# Binding the edge of a beta sheet

How does a small protein take hold of an exposed strand? It has to line up backbone hydrogen bonds in competition with water, while fitting its side chains among greasy and charged neighbours. That was the problem posed to a 76-residue minibinder by a cyclic nucleotide-binding domain-containing protein from Nitrososphaerota.

Here was the target: MGEIGEVMHLARSGRLIVKLSSEARPGEILVDASGKRVGKIAELIGPVKAPYASVIPMTDRTAKLVGAKVFSAGMAKPARRQRR

And here was the starting binder: GYEGRPYFLVSVEFDPRKDLYYVTILSNRKGRRREKKIEIPRVPRSELMSILRRILRREGYPDYDDIIINSILDNQ

Here is the predicted structure of the unmutated complex.
């Protein structure tokens, strides 16, 4: 699992704000160190030179995630489950 | 879709000759790319942060909190 970054804080909207340590893109699913789902990257925000990810949470325990490292579960979904 | 990568990114540069901050906002929402440039007279950092917060709220992204704004200013 590739480390994406660290959850820095929770925005007023309820989005998790992740400081990126590697390239990331909207649609990526993030997990914590134990593999539990954290959220999905919705957009990149912040400084042009050092963006953050705005993440839609997939858990209601978001306050506990501040300070946590997050990892990419990838963009991959079982293609057959998507009914292509 | 071909909608591009969603982003809403900001840079701030200070021009000491003109005593102005130049704020550039680069956005891409649903494939619509925009660039907006705003000039702000020199002000103390706390006032600059307040002005940036208001600008970003007006642009429809009110969740640029102080952590993100400080990061923008620290990356000048």

Every structure and binding change I describe was computed, and none was measured. Each mutant was built on the best design so far, the incumbent, and compared with it. Residues belong to the binder unless I assign them to the target.

## The paired strand and the helix beside it

At the outset, the binder's first strand paired with target Leu44 through Val48, while its second helix lay against target His9, Pro47 and Tyr52.

Following Val10Ile, Ser11Pro, Tyr61Arg and Ile68Val, predicted affinity fell steeply. No reliable bound structure emerged, so the contacts could not tell us why. Proline may have distorted the strand, and arginine replaced a ring that had rested on target Glu43 and Ile45, but neither was tested alone.

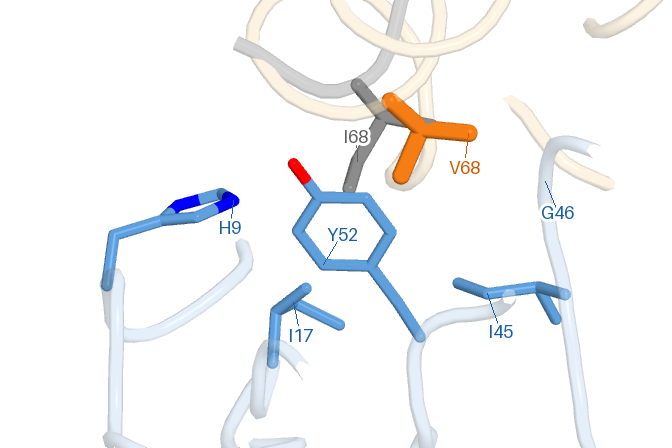
Ile68Val, with the old side chain gray, the new one orange, and target residues including His9 and Tyr52 blue. Throughout, dashed lines are the polar contacts of just the one model drawn; some don't hold up in repeat predictions, and the text doesn't count them.

The Leu9Tyr and Leu26Arg mutant was predicted to bind more loosely than the incumbent. Leu9 had sat on a hydrophobic patch of target Leu44, Ile45, Val48 and Pro51. Tyrosine lost the proline contact, and neighbouring Val10 lost its backbone hydrogen bond to target Val48. Arg26, on the second strand, found no stable partner.

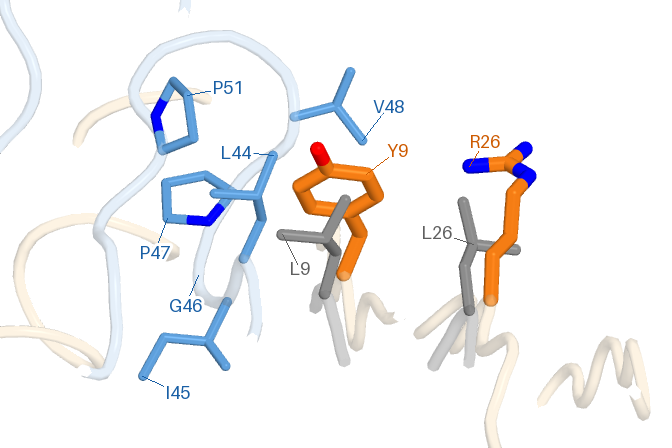
Leu9Tyr and Leu26Arg, with target Leu44, Ile45, Val48 and Pro51.

With Ile67Glu and Leu73Ile, both in the second helix, modelled binding improved, and this mutant became the incumbent. Ile67 had leaned on target His9. Glutamate instead lay against target Met8 and Tyr52 and hydrogen-bonded to the tyrosine, a natural partner for a carboxylate. Position 73 stayed off the interface, making Glu67 the likelier, though unproven, contributor.

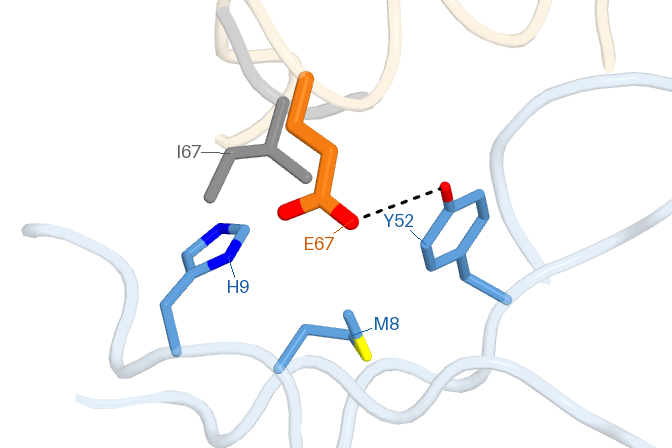
Ile67Glu, with target Met8, His9 and Tyr52.

Grafting Val10Met and Asp63His onto the incumbent greatly loosened its predicted grip. Met10 kept the strand pairing. In the loop before the helix, His63 kept the hydrogen bond to target Ser13 but shifted from target Ala11 toward Arg15, a less inviting neighbour for histidine than for an acid. Glu67 also lost its hydrogen bond to target Tyr52.

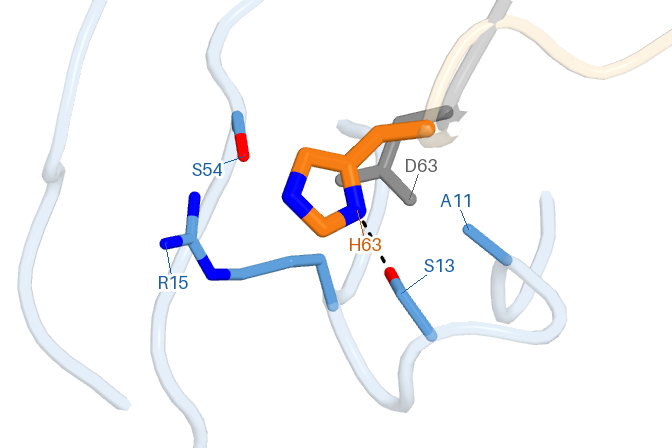
Asp63His, with target Ala11, Ser13 and Arg15.

Computed binding with Glu67Val and Ile72Leu roughly held, and a tie left the incumbent in place. Val67 rested on target His9, and Leu72 covered target Gly46 and Pro47 as isoleucine had. Ser71 picked up a hydrogen bond to target Tyr52, perhaps offsetting the one lost with glutamate.

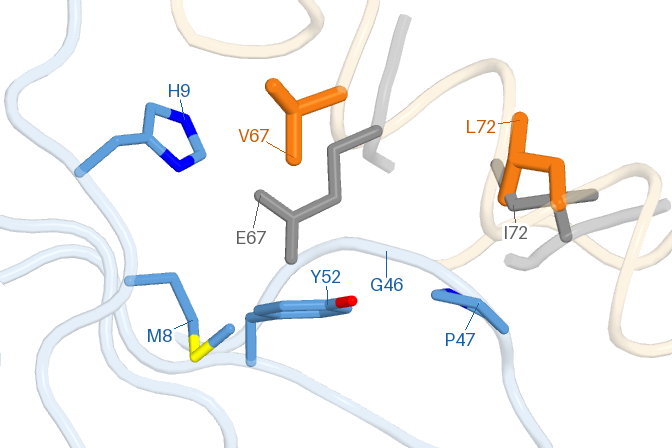
Glu67Val and Ile72Leu, with target His9, Gly46, Pro47 and Tyr52.

## The strand's side chains and the neighbouring loop

After Tyr7Glu and Phe8Asn, predicted affinity was about the same. Why would two aromatic rings be so dispensable? Glu7 still touched target Leu44, and position 8 bonded to target Leu44 and Gly46 through its backbone, which asparagine could supply too.

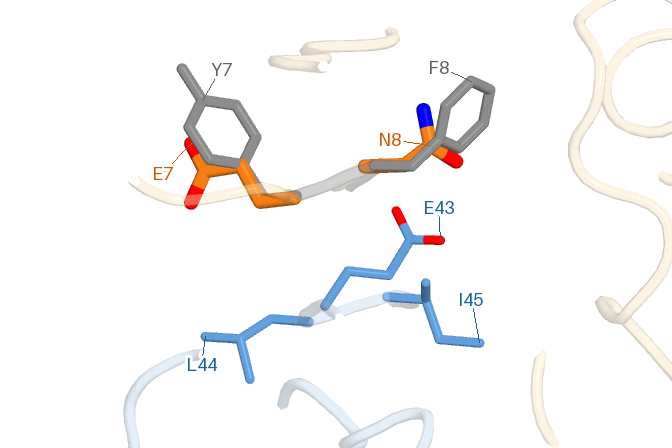
Tyr7Glu and Phe8Asn, with target Glu43, Leu44 and Ile45.

The Leu9Phe and Asp65Ser mutant was also predicted to be roughly on par with the incumbent. Phenylalanine kept a nonpolar surface on target Leu44, Ile45 and Val48, and Ser65 preserved the loop's hydrogen bond to target His9. Val10 again lost its bond to target Val48, so that loss alone probably did not explain the earlier result with Tyr9.

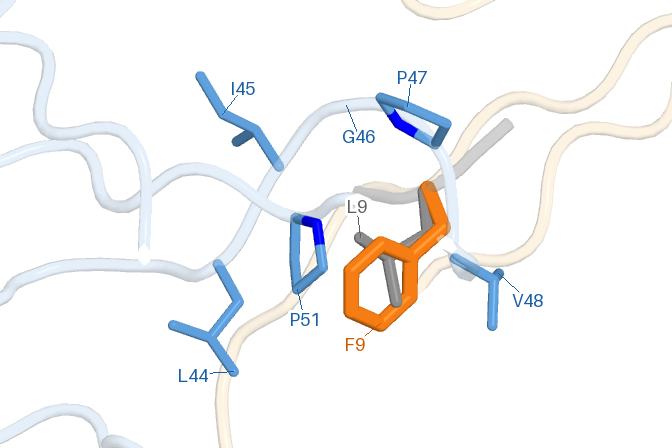
Leu9Phe, with target Leu44, Ile45 and Val48.

With Leu9Met, Tyr61Phe and Glu67Leu, modelled binding weakened. Methionine covered the hydrophobic patch, but Val10 and Ser11 let go of target Val48. Phe61 and Leu67, lacking polar groups, gave up hydrogen bonds to target Glu43 and Tyr52 respectively. These losses may have added up.

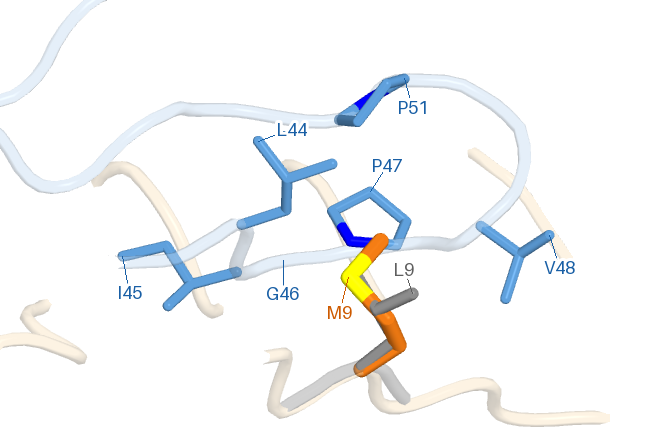
Leu9Met, with target Leu44, Ile45, Val48 and Pro51.

Adding Arg5Leu, Leu9Gln, Val10Ile and Tyr61Glu sharply loosened the predicted grip. Polar Gln9 retained only target Val48 from the patch, and Glu61 put a negative charge beside target Glu43. Both were plausible penalties. Leu5 still touched target Pro26 and Ile10 stayed paired, but Pro6 lost its backbone bond to target Leu44.

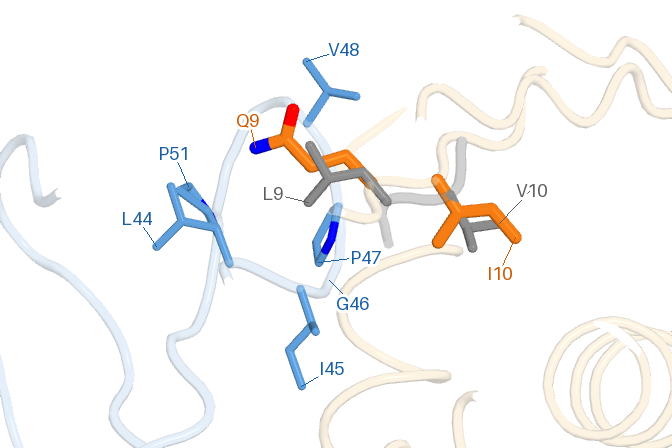
Leu9Gln and Val10Ile, with target Leu44 through Val48.

## The helix face and its surroundings

Computed binding with Leu20Val, Asp63Glu, Glu67Pro and Ser71Ala worsened. The longer Glu63 reached a salt bridge with target Arg15, Ala71 kept serine's packing, and position 20 stayed off the interface. However, Pro67 gave up the hydrogen bond to target Tyr52 and may have strained the helix, while Phe8 lost its backbone bond to target Gly46.

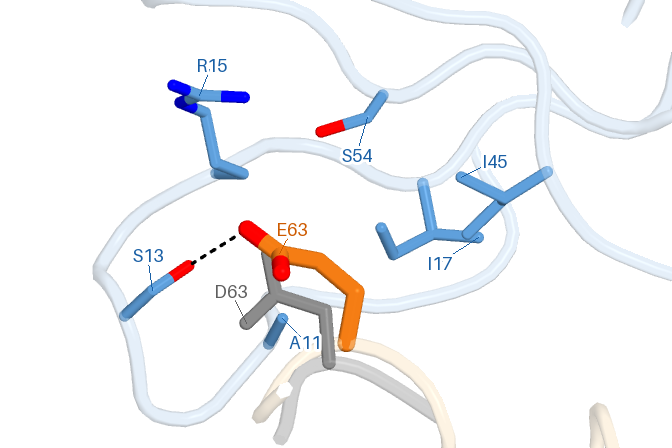
Asp63Glu, with target Ser13, Arg15, Ile17 and Ile45.

Following Phe8Val, Tyr64His, Ile68Met and Ser71Phe, predicted affinity was roughly maintained. Val8 stayed paired, and His64 kept tyrosine's hydrogen bond to the backbone of target Gly46. Met68 spread onto target Ile45 and Gly46, and Phe71 onto target Met8 and His9, possibly balancing the loss of Tyr61's contacts.

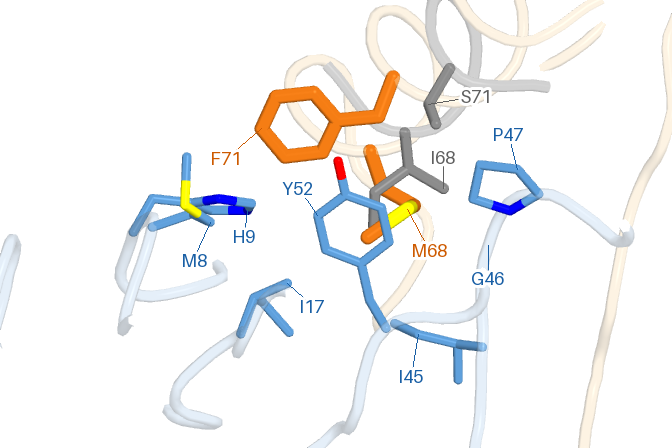
Ile68Met and Ser71Phe, with target Met8, His9, Ile45 and Tyr52.

The mutant carrying Tyr7Met, Ser11Met, Glu67Thr and Ile72Phe was predicted to bind far more loosely. Met7 only grazed target Leu44, and the short Thr67 scarcely reached target Tyr52. Met11 and Phe72 kept their predecessors' partners, so any cost of their bulk did not show in the contacts.

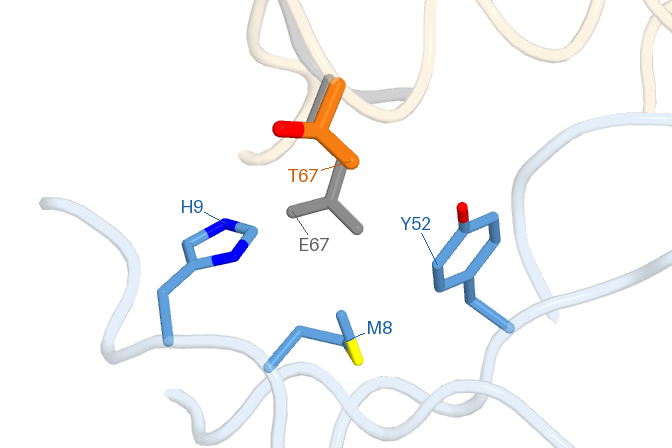
Glu67Thr, with target Met8, His9 and Tyr52.

With Leu9Thr, Tyr64Met and Glu67His, modelled binding weakened. The smaller Thr9 no longer reached target Leu44, Met64 kept its packing but lost the hydrogen bond to target Gly46, and His67 merely brushed target His9. Each gave something up, so I cannot single one out.

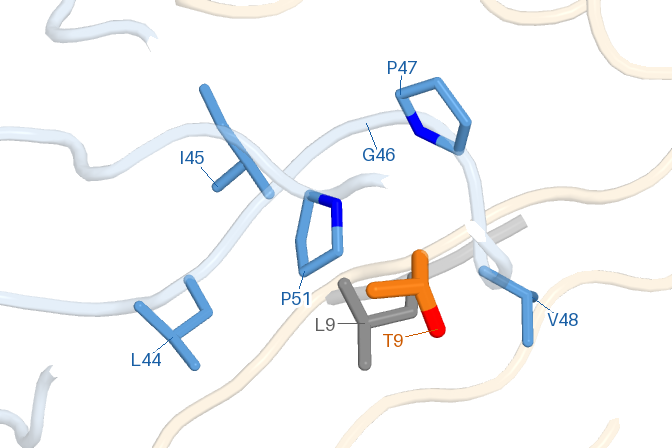
Leu9Thr, with target Leu44, Ile45, Gly46 and Val48.

## The amino-terminal loop and the strand it leads into

Grafting Arg5Gly, Val10Ile and Pro44Ser onto the incumbent tightened its predicted grip, and all three were carried forward. Arg5 had sat near target Arg25, so glycine may have relieved a repulsion. Ile10 kept the backbone bonds, Leu26 settled against target Val48, and Ser44 made no lasting contact. Notice that Val10Ile had also appeared in two steep predicted losses: a mutant's outcome need not reflect each of its parts.

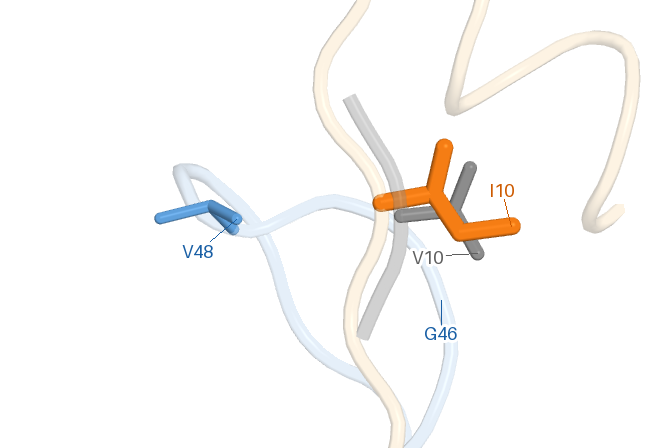
Val10Ile, with target Gly46 and Val48.

Computed binding with Gly1Ser, Tyr2Phe, Ser46Arg and Leu56Ala improved, giving a new incumbent. Ser1 gained a backbone hydrogen bond to target Glu23, Phe2 brushed target Leu44, and Glu67 gained packing against target His9 and Tyr52. Arg46 and Ala56, in the first helix, stayed off the interface, so any contribution from them was presumably indirect.

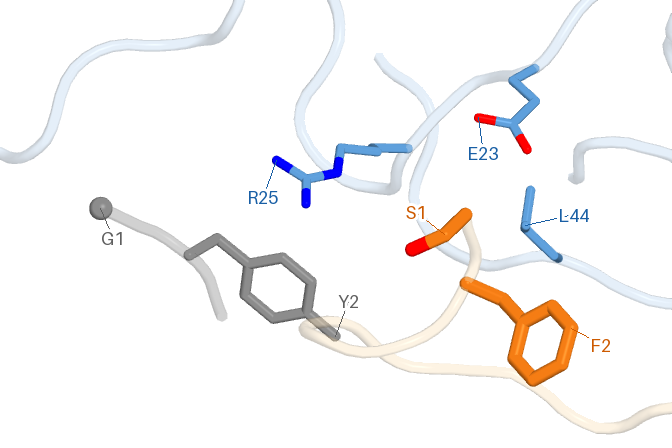
Gly1Ser and Tyr2Phe, with target Glu23, Arg25 and Leu44, and the old binder laid onto the new pose.

After Pro6Lys, Tyr7Asn, Ile10Trp and Tyr64Leu, predicted affinity decreased. The strand stayed paired, but Lys6 lost proline's contact with target Pro26, and Leu64 could not supply tyrosine's hydrogen bond to target Gly46. Ser11 and Leu26 came away from target Val48, perhaps to accommodate the tryptophan.

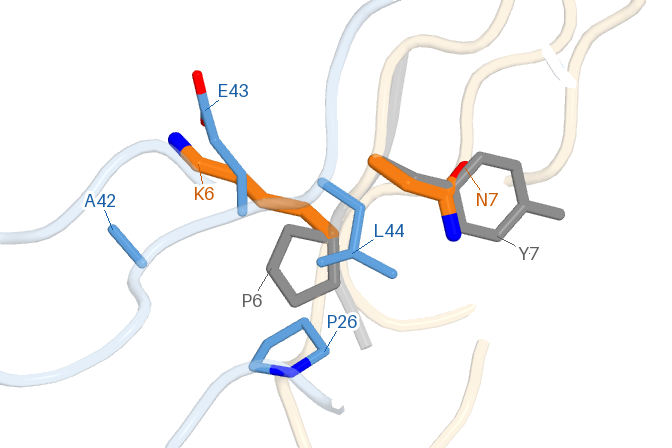
Pro6Lys and Tyr7Asn, with target Pro26, Glu43 and Leu44.

The Tyr7Leu and Leu9Met mutant was predicted to be looser than the incumbent. Leu7 still met target Leu44, and Met9 covered the whole patch, yet Ile10, Ser11 and Leu26 all lost their hold on target Val48. Both Met9 mutants thus slipped at the same spot, suggesting that leucine's shape seated the strand better.

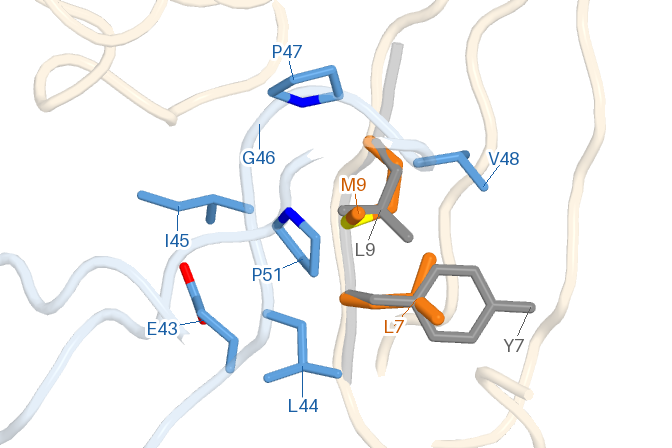
Tyr7Leu and Leu9Met, with target Leu44, Ile45, Val48 and Pro51.

With Tyr7Val, Phe8Trp and Ser11Phe, modelled binding weakened greatly. Positions 7 and 8 kept their contacts with target Leu44, and Phe11 added target Lys49 to Val48. The contacts did not explain this drop.

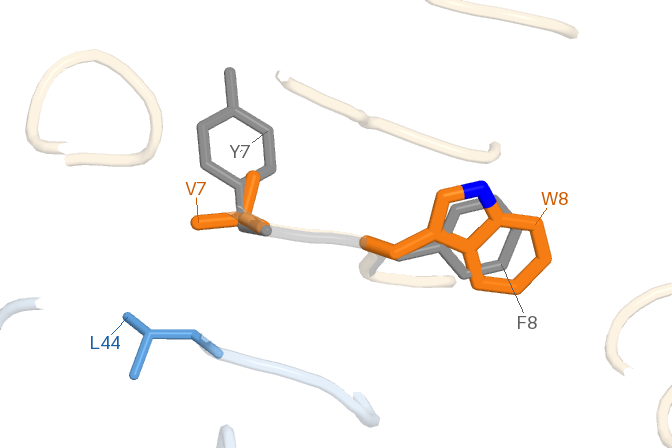
Tyr7Val and Phe8Trp, with target Leu44.

Adding Leu9Gly, Asp65Asn and Glu67Val severely loosened the predicted grip. Without a side chain, Gly9 hardly touched the patch. Asn65 kept its hydrogen bond to target His9, while Val67 lost glutamate's bonds to target His9 and Tyr52. Since an earlier mutant had tolerated Val67, I suspect the glycine most.

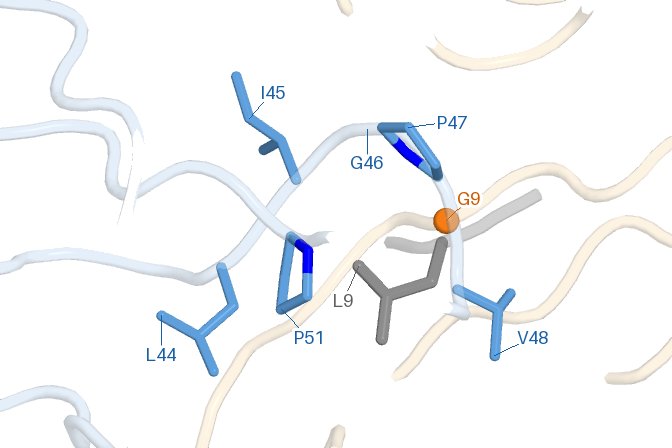
Leu9Gly, with target Leu44, Ile45, Val48 and Pro51.

## The whole interface

The best design combined Ile67Glu and Leu73Ile, then Arg5Gly, Val10Ile and Pro44Ser, then Gly1Ser, Tyr2Phe, Ser46Arg and Leu56Ala. It was predicted to bind far better than the start, with a confidently modelled interface.

Its sequence was: SFEGGPYFLISVEFDPRKDLYYVTILSNRKGRRREKKIEIPRVSRRELMSILRRIARREGYPDYDDEIINSIIDNQ

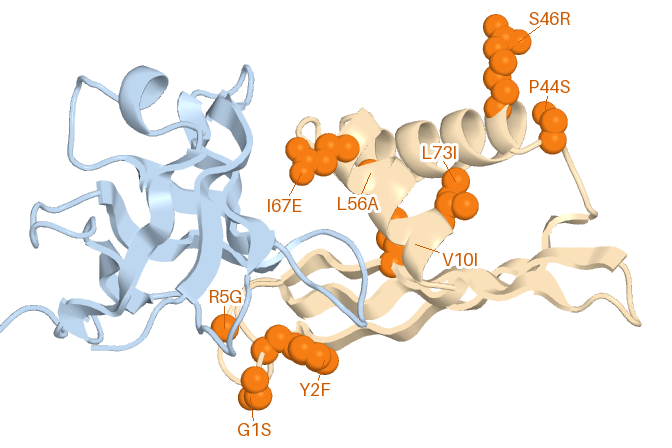
The final complex, with the target pale blue, the binder pale orange, and side chains that differ from the start as orange spheres.

So what did this target want? Substitutions always came in groups, so these lessons are inferences. The predictions favoured backbone pairing from binder positions 6, 8 and 10 to the target's Leu44 through Val48 edge, with leucine at 9 on the hydrophobic patch. Phenylalanine was tolerated there, while methionine, glycine and polar residues accompanied losses. They favoured valine or isoleucine at 10 and a small serine at 11, where proline or bulk appeared only in steep declines.

Around that strand, they favoured a hydrogen-bonding ring at 64, small polar side chains at 63 and 65, and nonpolar packing at 68 and 72. Glutamate at 67 suited target His9 and Tyr52, though it was not indispensable. Tyrosine was best left at 61, even though its contacts came and went. Finally, the predictions favoured avoiding like charges: a positive side chain at 5 near target Arg25, or a negative one at 61 beside target Glu43.